Antibody variants against the ACT-like domain of yeast threonine dehydratase

The target is the ACT-like domain of mitochondrial threonine dehydratase from Saccharomyces cerevisiae.

Target sequence (residues written without a prefix): VFMLVTLPDVPGAFKKMQKIIHPRSVTEFSYRYNEHRHESSSEVPKAYIYTSFSVVDREKEIKQVMQQLNALGFEAVDISD

Starting Fv (heavy chain H: and light chain L:, each numbered sequentially): VH: EVQLVQSGAEVKKPGSSVKVSCKASGGTSKRDEMSWVRQAPGQGLEWMGVIIPVVGAADYAQKFQGRVTITADESTSTAYMELSSLRSEDTAVYYCARIVILEGAFVYAYWGQGTLVTVSS VL: NFMLTQPHSVSESPGKTVTISCTRSSGSIGDDPVQWYQQRPGSAPTTVIYRDDKRPSGVPDRFSGSIDSSSNSASLTISGLKTEDEADYYCQSIGKNRGIHVFGGGTKLTVL

All structures and binding outcomes described here are computed predictions, not measurements.

Step 1. Swapping E to L at position H:33, I to V at H:101 and G to R at H:104 makes the modelled interaction stronger, and all three are kept. The pose shifts. H:L33 packs against Y33 and Y50, where the glutamate had a salt bridge to R32 and a hydrogen bond to Y50. H:101 moves from Y50 to F2, and H:R104 lies against T27 and F29, whereas glycine only grazed S30. H:V50 and H:I52 also reach Y33. Broader packing on aromatic rings plausibly outweighs the lost polar contacts, though no single swap can take the credit.

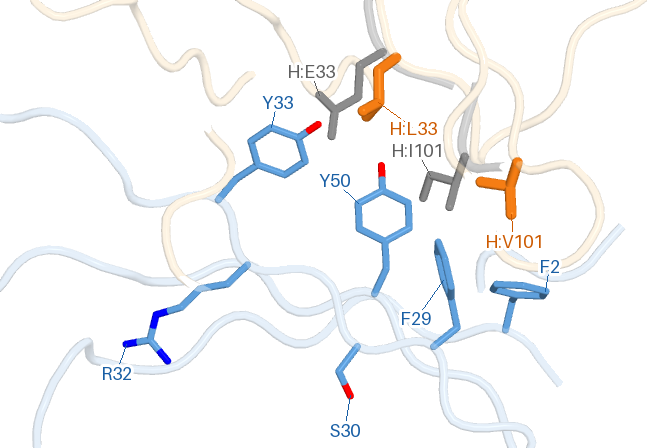
E to L at H:33 and I to V at H:101, with old side chains gray, new ones orange, and target residues including F2, R32, Y33 and Y50 blue. The close-ups each come from a single predicted structure, whose polar contacts are dashed; some don't hold up in repeat predictions, and the text doesn't count them.

Step 2. With I to A at position H:52, V to M at H:101 and K to D at L:96, the design ranks worse than the best design so far. Alanine keeps Y33 but gives up isoleucine's packing on Y48 and Y50. L:D96 loses lysine's contact with Y31 and its backbone hydrogen bond to R32. Methionine reaches beyond F2 to F29 and Y50, apparently too little compensation.

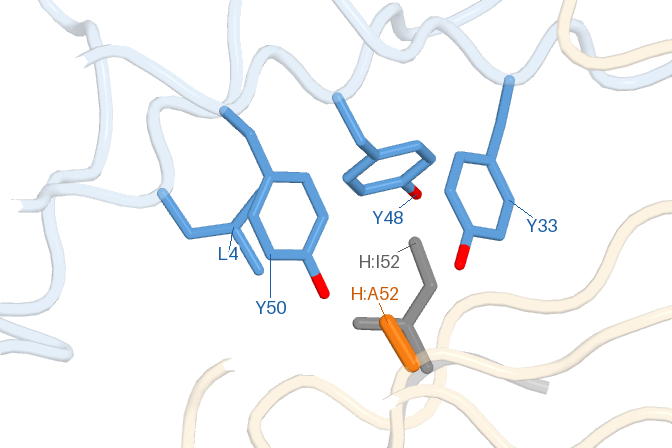
I to A at H:52, with target L4, Y33, Y48 and Y50.

Step 3. The combination of M to A at position H:34, V to I at H:101 and E to G at H:103 is expected to hurt, and is dropped. H:101 returns from F2 to Y50, H:G103 brushes E28 and F29, and H:34 has no steady contact in either form. The cost may lie elsewhere, since H:S29 loses its hydrogen bond to D81 and H:K30 leaves I79.

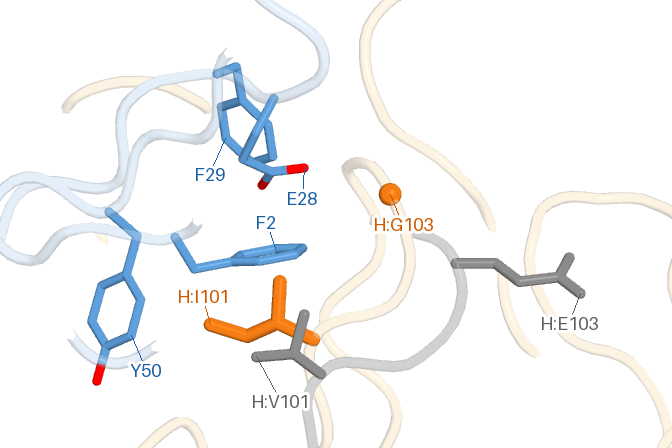
V to I at H:101 and E to G at H:103, with target F2, E28, F29 and Y50.

Step 4. Together, K to Y at position H:30, G to M at L:99 and H to L at L:101 rank far worse and are discarded. Beforehand, H:K30 rests on I79, L:G99 pairs backbone to backbone with R32, and L:H101 hydrogen-bonds to Y33. A leucine side chain cannot make that last bond, but the variant cannot be placed reliably on the target, so the cause stays uncertain.

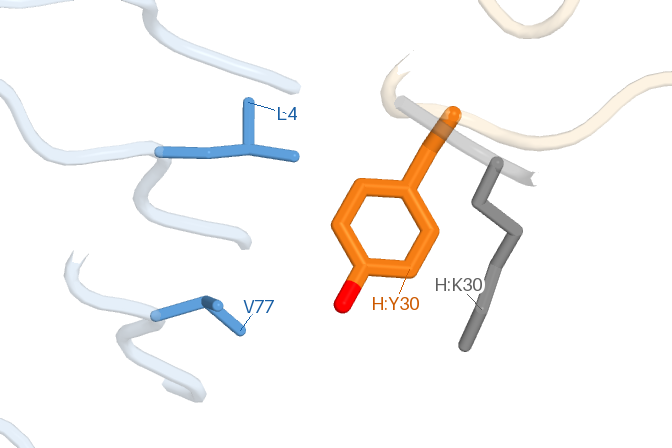
K to Y at H:30, with the old binder laid onto the new pose near target L4 and V77.

Step 5. A lone swap, I to Y at position L:94, is predicted to destabilize the complex, so isoleucine stays. Tyrosine preserves the packing on Y31 and adds a hydrogen bond to the R32 backbone. However, H:L33 no longer packs on Y50, nor H:V50 on Y33. The larger ring seems to gain its local bond at the expense of heavy-chain packing.

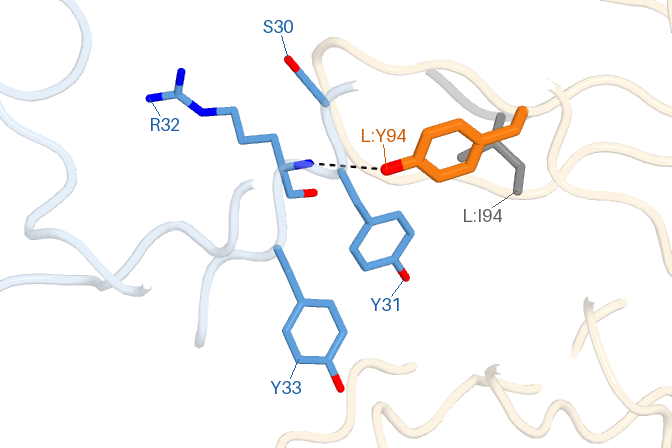
I to Y at L:94, with target S30, Y31, R32 and Y33.

Step 6. Changing N to D at position L:97 is expected to enhance affinity, and is carried forward. Both side chains only skim R32, so the contacts do not explain the gain. Aspartate is nearly the same shape as asparagine, which suggests that its charge helps by attracting the nearby arginine.

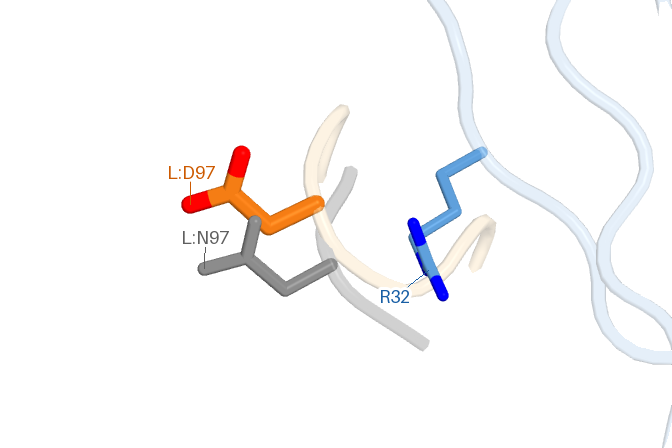
N to D at L:97, with target R32.

Step 7. After L to F at position H:33, V to L at H:107 and K to R at L:96, the modelled interaction gets much weaker, and the step 6 design stands. H:F33 packs on Y33 in place of leucine's contact with Y50. L:R96 retains most of lysine's contacts but not the hydrogen bond to the E28 backbone, while H:107 stays out of steady contact. H:R31 also loses its bonds to I79 and D81, suggesting that the disturbance spreads beyond the swapped sites.

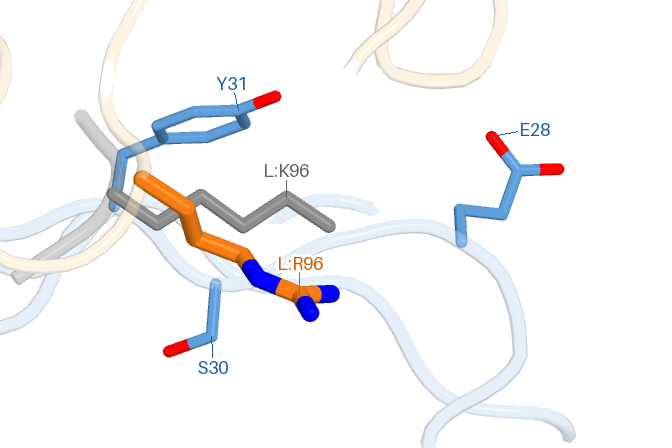
K to R at L:96, with target E28, S30 and Y31.

Step 8. Swapping R to F at position H:31, A to Y at H:58 and D to Q at H:59 is expected to reduce affinity sharply, and none is kept. No trustworthy pose emerges. H:R31 had packed on F2, I79 and D81, bonded to the I79 backbone and paired with the charge of D81, a polar role that phenylalanine cannot fill. Replacing H:D59, which touched Y33 and bonded to the N34 backbone, or enlarging H:A58 beside N34 may also contribute.

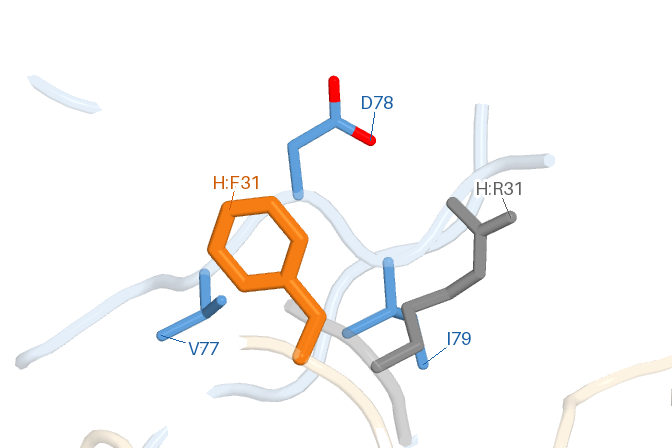
R to F at H:31, with the old binder laid onto the new pose near target V77, D78 and I79.

Step 9. G to D at position L:95 ranks better and joins the best design so far. Neither residue contacts the target steadily, but L:H101 now packs against Y33. The benefit may be indirect, perhaps through the conformation of CDR-L3.

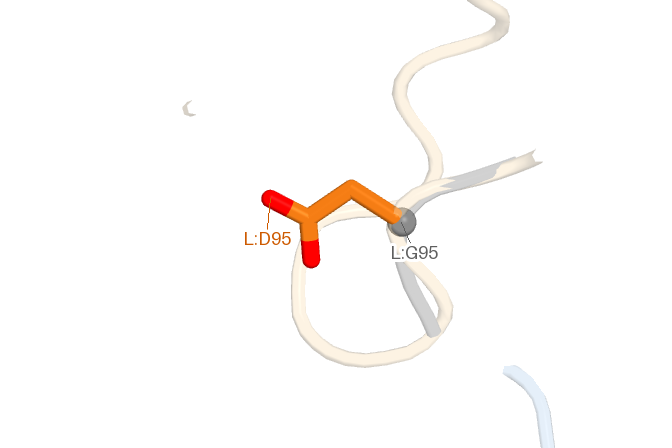
G to D at L:95, with no target residue close enough to draw.

Step 10. G to E at position L:30 leaves the ranking about the same and is not adopted. This CDR-L1 site makes no lasting contact before or after. The bonds from H:S29 and H:R31 to D81 disappear without evident cost.

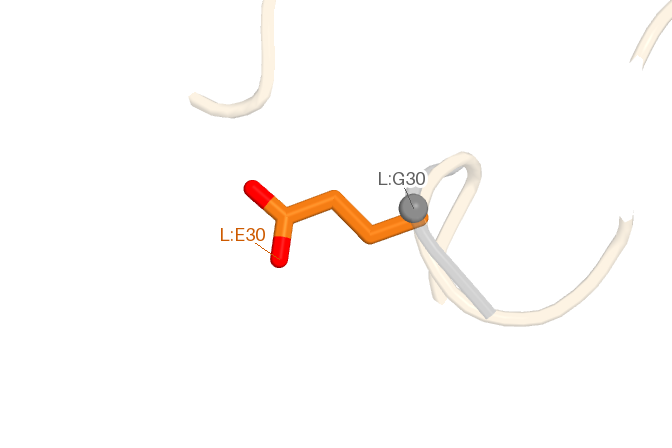
G to E at L:30, with no target residue close enough to draw.

Step 11. A to T at position H:105 is expected neither to help nor to hurt, and the step 9 design remains. Either residue only grazes F29 and Y31. H:F106 gains a backbone hydrogen bond to Y31 while H:S29 and H:R31 again lose their bonds to D81, with little net effect.

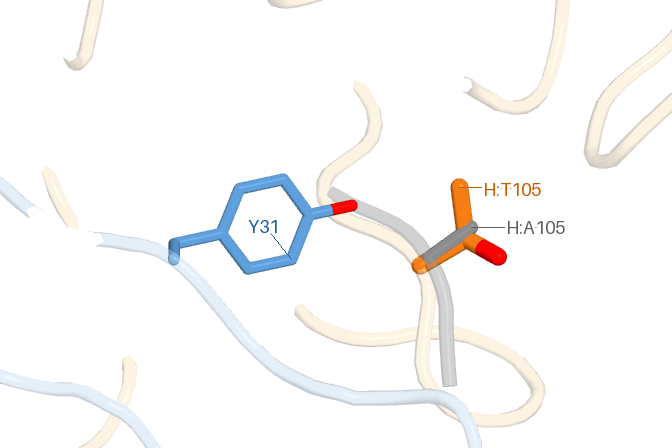
A to T at H:105, with target Y31.

Step 12. The swaps K to H at position H:30, F to M at H:106 and H to I at L:101 are predicted to destabilize the complex greatly, and are set aside. The pose shifts, although H:30 still meets I79. Where phenylalanine sat against F29, Y31 and Y50, methionine merely brushes S30 and R32. L:I101 loses histidine's hydrogen bond and packing with Y33. Loss of contact with the target's aromatic surface is a likely explanation.

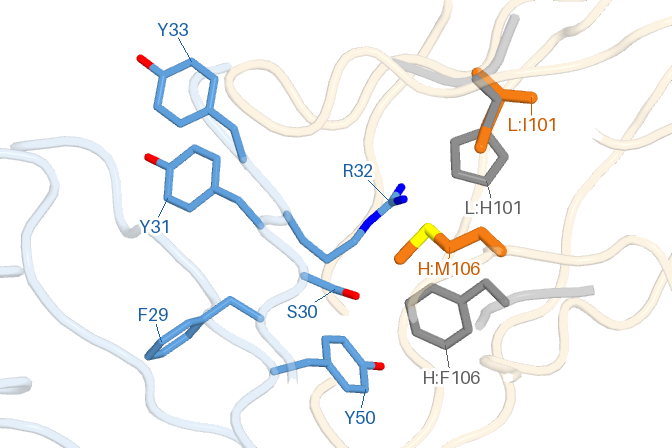
F to M at H:106 and H to I at L:101, with target residues including F29, Y31, Y33 and Y50.

Step 13. A design with R to I at position H:31, A to S at H:58 and K to N at L:96 ranks far worse and is dropped. Its placement is too uncertain to read new contacts. The swaps remove both the arginine that engages F2, I79 and D81 and the lysine that lies on Y31, probably a greater loss than alanine's faint touch on N34.

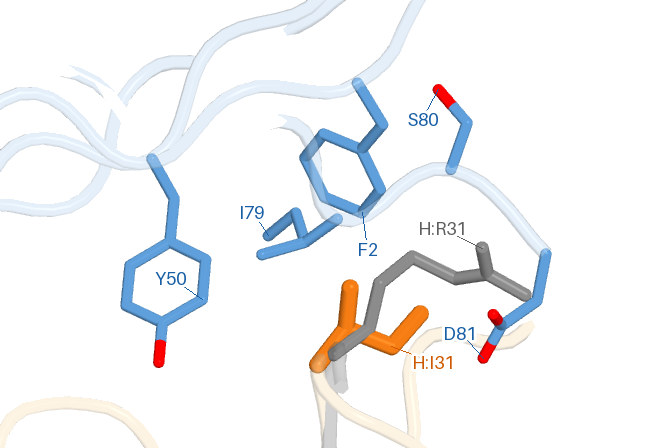
R to I at H:31, with target residues including F2, I79 and D81.

Step 14. With A to I at position H:105, R to Q at L:51 and G to Q at L:99, the modelled interaction gets far weaker, so none is retained. L:Q51 loses the salt bridge to E28, and H:105 grazes E28 instead of F29 and Y31. L:Q99 bonds to S30 and R32 and packs on Y31 and R32, but glycine's backbone pairing with R32 is gone. The pose shifts, and H:V50 and H:I52 leave Y33. The new contacts appear to be a poor substitute for the original alignment.

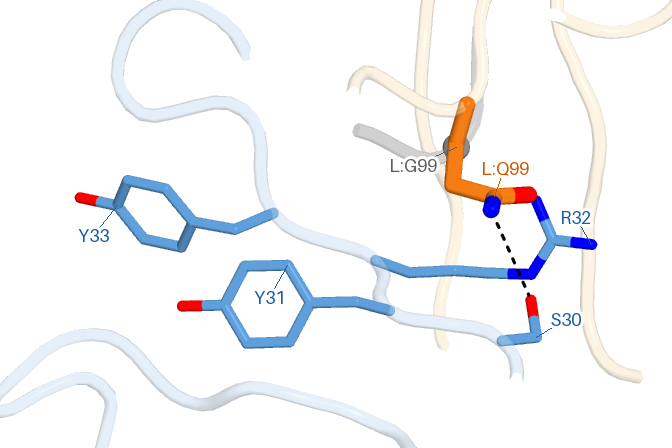
G to Q at L:99, with target S30, Y31, R32 and Y33.

Step 15. P to L at position H:53, V to I at H:54 and A to T at H:105 are expected to help slightly, and are kept. H:53 still lacks steady contact, H:54 still skims L4 and V77, and H:105 still skims F29 and Y31. H:F106 gains a backbone hydrogen bond to Y31, but that also happens in step 11 without net benefit. The contacts leave this small gain unexplained.

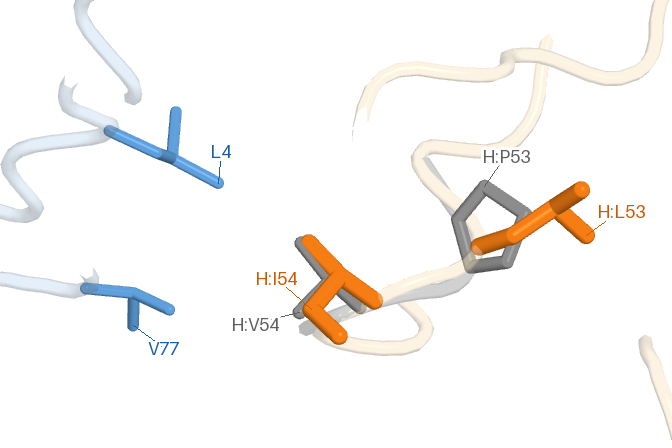
V to I at H:54 and P to L at H:53, with target L4 and V77.

Step 16. Swapping V to S at position H:55, D to Y at L:97 and R to T at L:98 ranks slightly worse than the best design so far. Serine keeps valine's contact with Y48 but loses L4, and H:D59 loses its hydrogen bonds to N34 and H36. Both light-chain sites remain marginal contacts near R32. Removing the aspartate gained in step 6 may add to the cost.

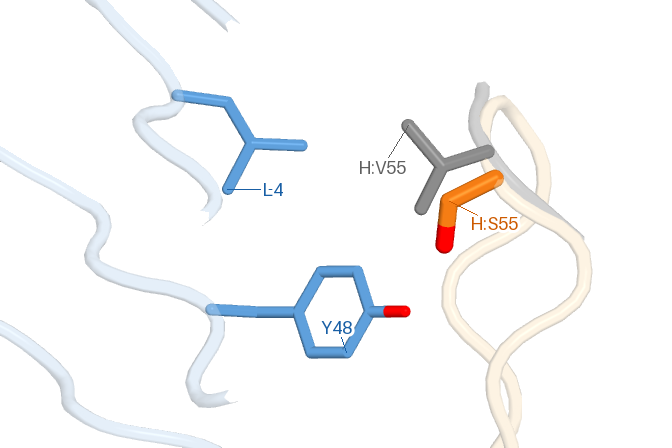
V to S at H:55, with target L4 and Y48.

The best design overall comes from step 15. It ranks far better than the start, has a confidently predicted interface, and carries the new residues H:L33, H:L53, H:I54, H:V101, H:R104, H:T105, L:D95 and L:D97.

Final sequence: VH: EVQLVQSGAEVKKPGSSVKVSCKASGGTSKRDLMSWVRQAPGQGLEWMGVIILIVGAADYAQKFQGRVTITADESTSTAYMELSSLRSEDTAVYYCARIVVLERTFVYAYWGQGTLVTVSS VL: NFMLTQPHSVSESPGKTVTISCTRSSGSIGDDPVQWYQQRPGSAPTTVIYRDDKRPSGVPDRFSGSIDSSSNSASLTISGLKTEDEADYYCQSIDKDRGIHVFGGGTKLTVL

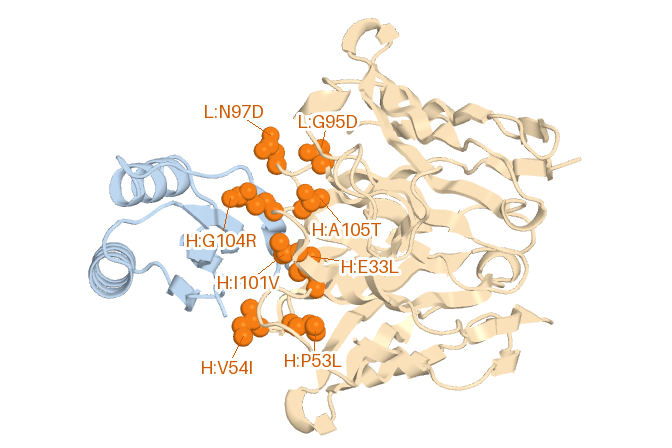
The final complex, with the target pale blue, the binder pale orange and the side chains that differ from the start as orange spheres.

The predictions favor a binder that covers the target's aromatic residues with well-fitted, mostly nonpolar side chains. Aliphatic H:L33, H:V50 and H:I52 together cover Y33, Y48 and Y50, and H:V55 extends the patch to L4. The ring of H:F106 meets F29, Y31 and Y50, supported by H:V101 and H:R104 on F29 and L:I94 on Y31.

Around this core, they favor specific polar partners: arginine at H:31 for I79 and D81, arginine at L:51 for E28, histidine at L:101 for Y33, and L:K96 and L:G99 for backbone pairing with R32. These residues are only replaced in groups, so their individual importance is inferred, and the D81 salt bridge itself appears dispensable. Aspartates at L:95 and L:97 each improve the prediction as single swaps, despite little or no direct contact.

The changes to avoid are those that accompany weaker predicted binding: larger aromatic rings at L:94 or H:33, a trimmed side chain at H:52, a bulky residue in place of L:G99, and loss of H:R31 or H:F106. A new local hydrogen bond seems a poor trade when it displaces packing on Y33 and Y50.